The target is trafficking protein particle complex subunit 6B from the diatom Phaeodactylum tricornutum, and the binder is an 83-residue minibinder.

Target sequence: METSTSTGADSHVSEQIFEFLVTELTHYSRAHCAPASDSQRDEEEALAMASEMVQAKVERMGYSVGYRITERLALNKTWNVAPNQDTAVAVASQQLEAVKFLCKDVWLELFAKQIDKLQTNHRGVFVLKDLSLKWMLRFPVGAEDSRIMAQQLLSYPCGIIRGCLSNLGIPAVVSCDFLADGQSMAACSFNIKVK

Starting binder: SDERLIELDIDDREDYLEQLAYLAGKLEARGATATSESSDDGNSATTTFKFYNPDGSVKLQVIISYNKDGDEVSATILVRRLR

Folding the sequences together gives this model.
Amino acid sequence: METSTSTGADSHVSEQIFEFLVTELTHYSRAHCAPASDSQRDEEEALAMASEMVQAKVERMGYSVGYRITERLALNKTWNVAPNQDTAVAVASQQLEAVKFLCKDVWLELFAKQIDKLQTNHRGVFVLKDLSLKWMLRFPVGAEDSRIMAQQLLSYPCGIIRGCLSNLGIPAVVSCDFLADGQSMAACSFNIKVK
Amino acid sequence: SDERLIELDIDDREDYLEQLAYLAGKLEARGATATSESSDDGNSATTTFKFYNPDGSVKLQVIISYNKDGDEVSATILVRRLR
Repeated sequence: METSTSTGADSHVSEQIFEFLVTELTHYSRAHCAPASDSQRDEEEALAMASEMVQAKVERMGYSVGYRITERLALNKTWNVAPNQDTAVAVASQQLEAVKFLCKDVWLELFAKQIDKLQTNHRGVFVLKDLSLKWMLRFPVGAEDSRIMAQQLLSYPCGIIRGCLSNLGIPAVVSCDFLADGQSMAACSFNIKVK
Repeated sequence: SDERLIELDIDDREDYLEQLAYLAGKLEARGATATSESSDDGNSATTTFKFYNPDGSVKLQVIISYNKDGDEVSATILVRRLR
């Protein structure tokens, strides 16, 4: 039986540690955003507010990383913008090229894969689908706290997307959902609306 | 890339130390060994967590750093894959 250690084929080690750290920071945020025991709100409202605080903290971490990584990766990028003097068409083409860069280069750098599907109305709305985001695979379907944690963790890639687009001059609102036809929380979509 | 960055959300040095202690426990439980250094004025610090290959070479580093510049504090984690 072969017992050799392969360094070239084991790129997943750094991805596993990166995922681990983001997950642990999400756990840390959850512990430090827990509702105060003297709250005057009902339990459901207090938990929703705490979850929003966790999502905001996780999203900010993702935003900072997305901005900085894009700055580095885009340094020598040659953009394939359509040769058109119409300002509206040029802006739409620039936005699409930026989103394609995010789907390929940025996603590959962070998640070791590309986005699986890009959909757009060509008017500033984009939907990015990742059918197998490995970070979500450990969350069992149907457990309410696991689903809340998975949603909170998904704020990190949402932040990355917003940070990336902000670096490229494209302010946007980003949200995420689990795909309805998925059998796991690893199938997710990211909804981008350019401002 | 061989490096990945995380920026920590911290308020002050005490918050950094608490998050560092939390992460250190988790990383050491996964087999990392740690070394630390800091500046004499306490305005910067670095803790490096190393994971080793079976041959004793360093496989991966997790570098957690703190910096204070005036009233502004920042902290980062750098995950560096070594070959």

The site is helical. The target's Ile17, Phe18, Phe20, Leu21, Val22 and Leu25 form a hydrophobic patch, with Glu24 and Tyr28 alongside and Lys57, Arg60, Ser64, Val65 and Arg68 on a second stretch. All structures and outcomes here come from a structure prediction model, and none has been tested experimentally. Each mutant is built on and compared with the template, the best design so far.

## Mutant 1: E18L

E18L is expected to hurt badly. Glu18, in the binder's first helix, only grazes the target's Tyr28 and His32, yet leucine leaves the complex without a reliable predicted arrangement. Such light contacts do not explain so large a loss.

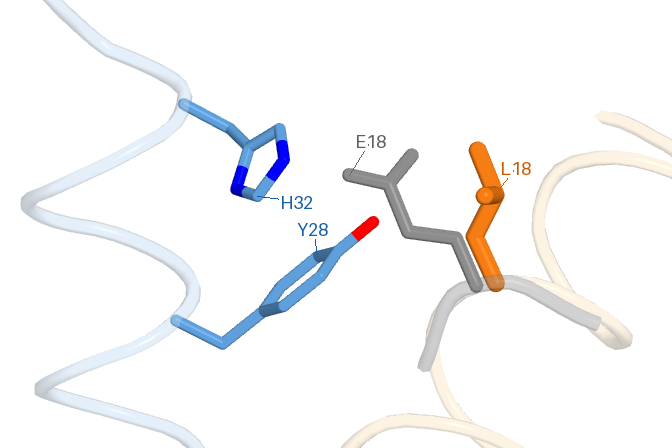
E18L beside the target's Tyr28 and His32, with the old side chain gray, the new one orange and target residues blue. Here and below, any dashes link polar atoms that lie close in one sampled model; the discussion ignores those that don't recur across predictions.

## Mutant 2: E18S

Serine at the same position is expected to help. Its hydroxyl hydrogen-bonds to the target's Tyr28, which glutamate hardly reached, so a short polar group seems to suit this spot. E18S enters the template.

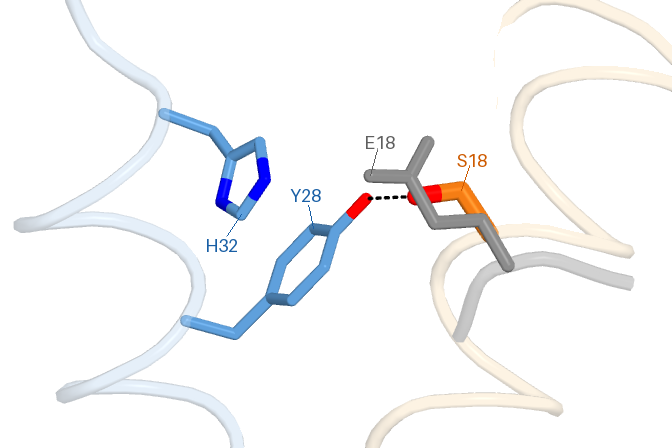
E18S with the target's Tyr28 and His32.

## Mutant 3: E7D

E7D is expected to make little difference. On the binder's first strand, aspartate retains glutamate's salt bridge to the target's Arg68 and its packing against Ser64. An added hydrogen bond to Ser64 brings no evident benefit, and Glu7 stays.

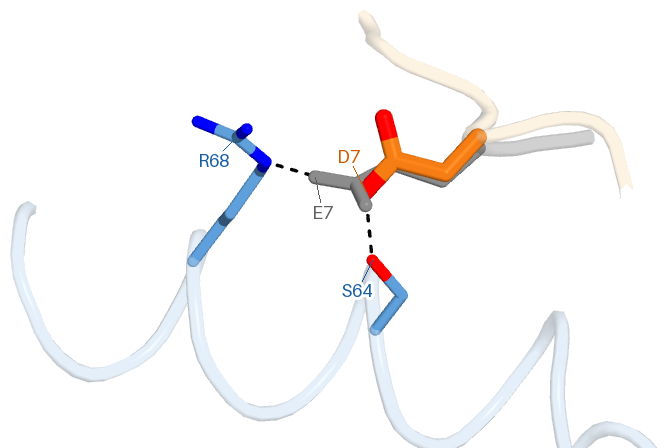
E7D with the target's Ser64 and Arg68.

## Mutant 4: K26I

A large setback is expected from K26I. Like lysine, isoleucine lies against the target's Phe20 and Glu24 from the first helix, but the binder shifts. Its Arg4 leaves the target's Glu15, Leu23 leaves Leu25, and Ser18 loses the hydrogen bond to Tyr28. Lysine may fit better because it offers both a flexible hydrocarbon stem for the ring and a positive tip near the acid.

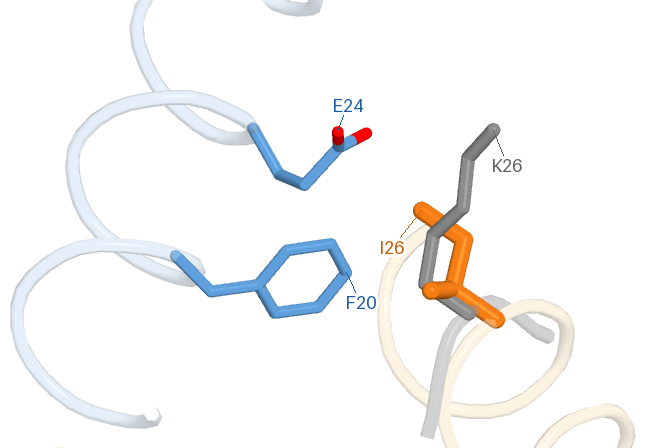
K26I with the target's Phe20 and Glu24.

## Mutant 5: L5Y

L5Y is expected to be neutral. Tyrosine on the first strand rests against the target's Arg68, as leucine does. Elsewhere, the binder's Ile6 trades the target's Leu21 for Met61, and its Phe51 reaches Ile17, with no net gain. Leu5 remains.

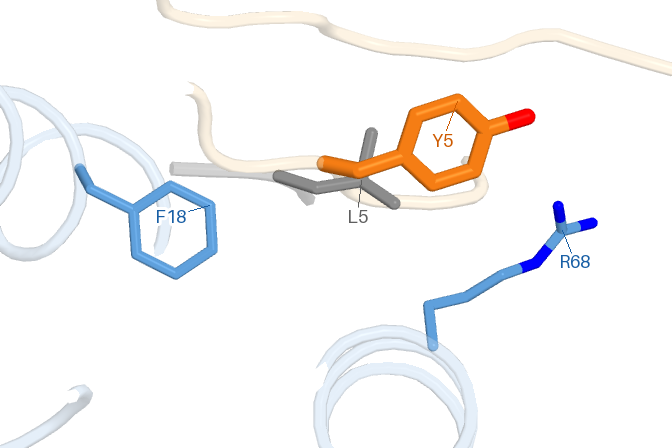
L5Y with the target's Phe18 and Arg68.

## Mutant 6: R30Y

R30Y should neither help nor hurt. Arg30, in the first helix, leans on the target's Phe20, and tyrosine covers Ile17 as well. The binder's Glu7 also gains a hydrogen bond to Ser64, but these additions do not earn the mutation a place.

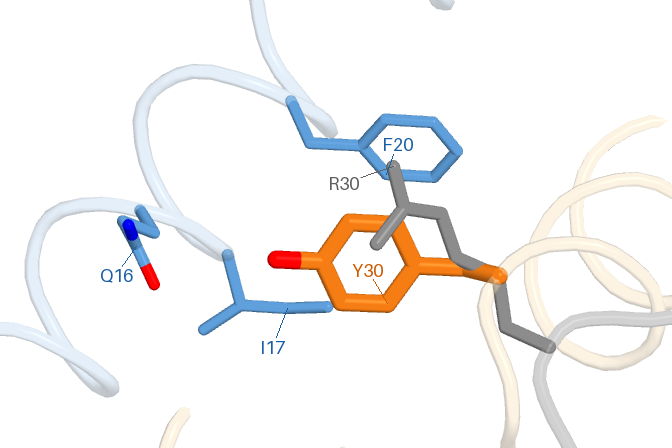
R30Y with the target's Gln16, Ile17 and Phe20.

## Mutant 7: L5K and E7F

Together, L5K and E7F are expected to change little. Lys5 gives up leucine's contact with the target's Arg68 and only brushes Phe18 and Val65. Phe7 replaces the salt bridge with packing across the target's Ser64, Val65 and Arg68. One mutation could be offsetting the other, and neither is kept.

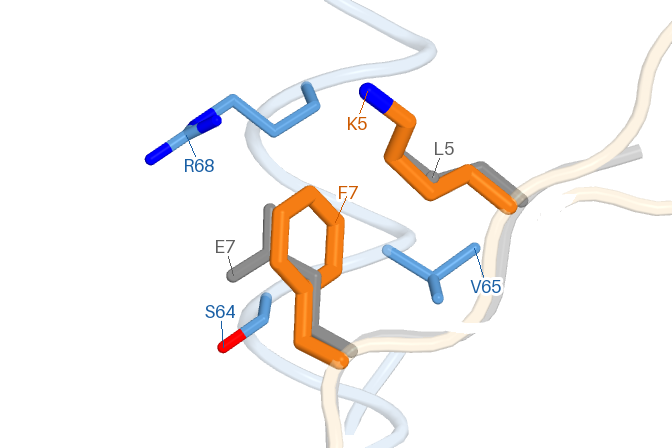
L5K and E7F with the target's Ser64, Val65 and Arg68.

## Mutant 8: R30V

No real effect is expected from R30V. Valine still touches the target's Phe20, suggesting that this contact needs neither arginine's length nor its charge. The template is unchanged.

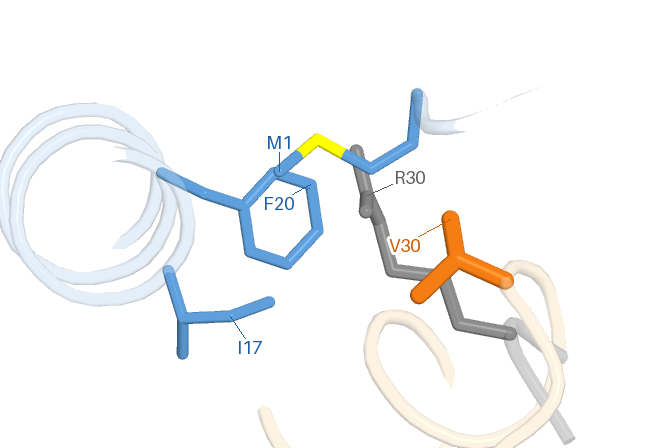
R30V with the target's Met1, Ile17 and Phe20.

## Mutant 9: I6W

I6W is expected to leave the design about level. Tryptophan on the first strand keeps isoleucine's contacts with the target's Phe18, Leu21 and Val22 and adds Met61 and Val65.

The binder also shifts. Its Leu5 gains a backbone hydrogen bond to the target's Ser64, and its Arg4 moves from Glu15 to Leu110. However, its Leu27 loses the target's Leu21, and its Asp2 approaches the like-charged Glu109. Gains and losses may cancel, and Ile6 stays.

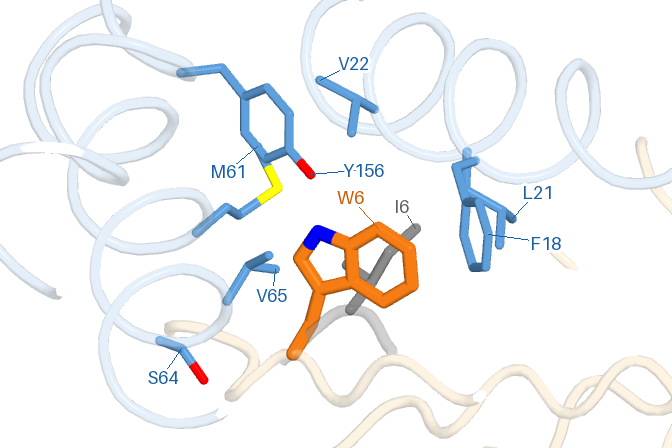
I6W among the target's Phe18, Leu21, Val22, Met61, Ser64, Val65 and Tyr156.

## Mutant 10: S18T

S18T is expected to hurt. Threonine packs against the target's Tyr28 without serine's hydrogen bond, and a new contact between the binder's Phe51 and the target's Ile17 does not compensate. The extra methyl may keep the hydroxyl from lining up.

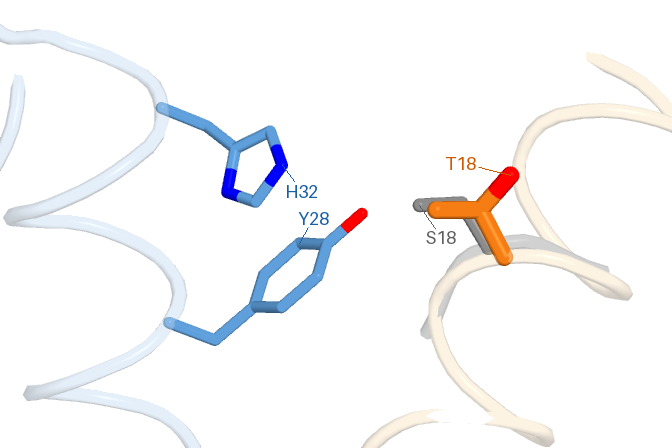
S18T with the target's Tyr28 and His32.

## Mutant 11: Y22F and K26W

The pair Y22F and K26W is expected to hurt severely. In the template's first helix, Tyr22 hydrogen-bonds to the target's Glu24 and lies against Tyr28, while Lys26 touches Phe20 and Glu24. The mutant has no dependable predicted placement. Removing both polar groups near Glu24 is a plausible cause, as is tryptophan's bulk, but the two mutations cannot be separated.

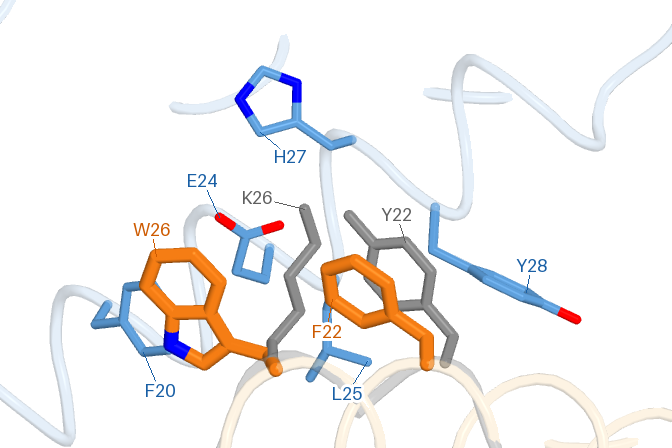
Y22F and K26W, laid onto the template's pose, with the target's Phe20, Glu24, Leu25, His27 and Tyr28.

## Mutant 12: E7V

An improvement is expected with E7V. Valine gives up the salt bridge to the target's Arg68 and packs against Ser64, Val65 and Arg68. A compact nonpolar group, of a shape that favors strands, may be worth more here than a charge pair. Phenylalanine reached the same residues without a gain, though it was paired with L5K. E7V joins the template.

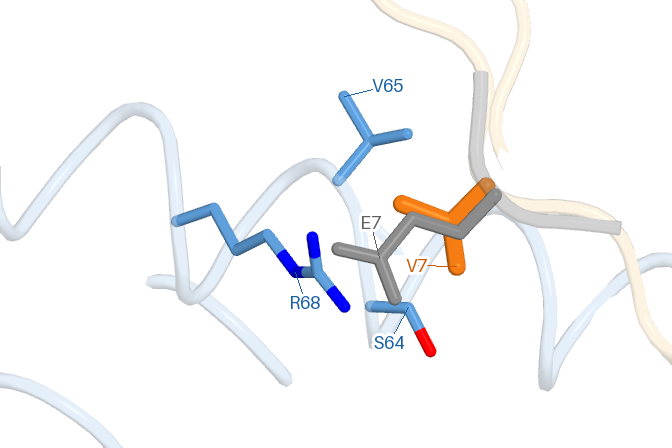
E7V with the target's Ser64, Val65 and Arg68.

## Mutant 13: A21S and R30K

A21S with R30K is expected to have little effect. Position 21, in the binder's first helix, has no lasting target contact as alanine or serine. Lys30 keeps the target's Phe20 and adds Ile17, as tyrosine did. Neither mutation is carried forward.

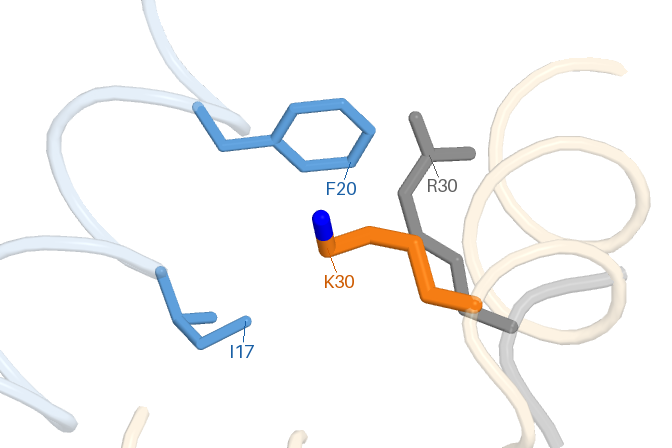
R30K with the target's Ile17 and Phe20.

## Mutant 14: R4K and V79I

Combining R4K and V79I is expected to help. On the first strand, Lys4 stays against the target's Phe18 but loses arginine's hydrogen bond to the Leu110 backbone. On the fifth, Ile79 retains valine's contacts with the target's Ser14 and Ile17 and extends to Phe18 and Leu21. The binder's Ile77 also takes over from Val62 against that leucine.

Fuller coverage of the hydrophobic patch could explain the gain, but neither mutation is tested alone. Both enter the template.

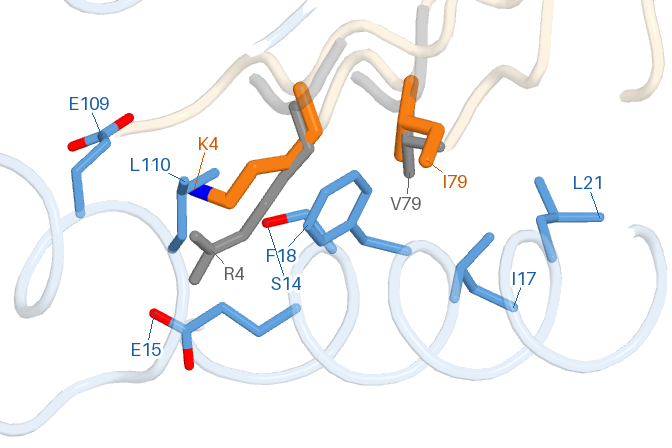
R4K and V79I with the target's Ser14, Glu15, Ile17, Phe18, Leu21, Glu109 and Leu110.

## Mutant 15: D40E

D40E should leave things much as they are. Neither acid makes a steady target contact from this binder loop, and Asp40 is retained.

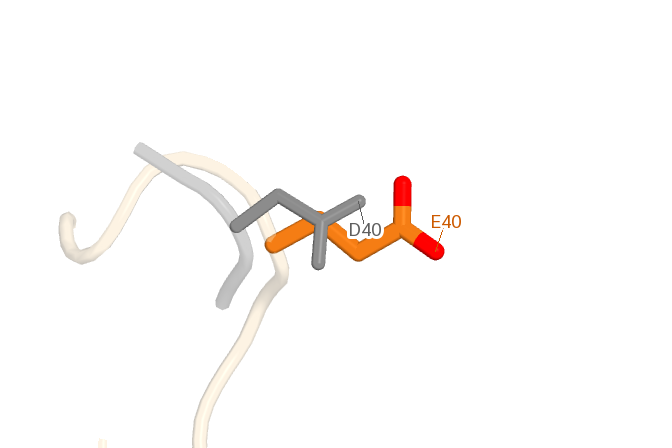
D40E, with no target residue close enough to be drawn.

## Mutant 16: L27M

L27M is expected to make no appreciable difference. Methionine in the first helix meets the target's Leu21, as leucine does. The binder's Ile77 loses that same leucine, and its Arg81 loses a hydrogen bond to the target's Asp10 backbone, at no clear cost. Leu27 stays.

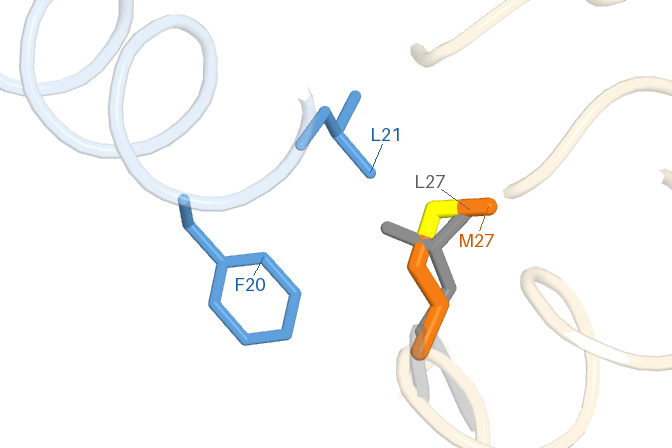
L27M with the target's Phe20 and Leu21.

## What the target wants

The best design is mutant 14, carrying R4K, E7V, E18S and V79I. It is predicted to be far better than the start, with a confidently modelled interface.

Final binder: SDEKLIVLDIDDREDYLSQLAYLAGKLEARGATATSESSDDGNSATTTFKFYNPDGSVKLQVIISYNKDGDEVSATILIRRLR

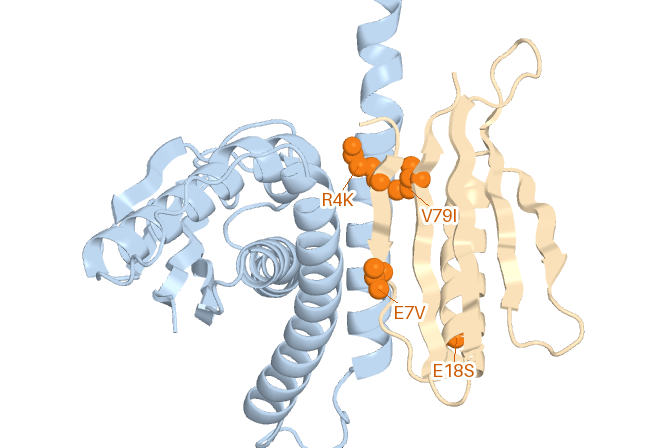
The final complex, with the target pale blue, the binder pale orange and side chains that differ from the start as orange spheres.

The predictions favor aliphatic side chains over the target's hydrophobic patch from Ile17 to Leu25, supplied by the binder's Ile6, Leu8, Leu23, Leu27, Leu60, Ile77 and Ile79. They also prefer valine to glutamate at binder position 7, against the target's Ser64, Val65 and Arg68.

Around the patch, the favored design uses polar groups. Its Ser18 hydrogen-bonds to the target's Tyr28, while Tyr22 and Lys26 meet Glu24 with a hydrogen bond and a salt bridge. The binder's Asp9 pairs with the target's Lys57 and Arg60, though it is never varied.

Binder positions 5 and 30 appear tolerant, and extra bulk at position 6 brings no predicted gain. The predictions argue against leucine or threonine at position 18, isoleucine at position 26, and combining Y22F with K26W.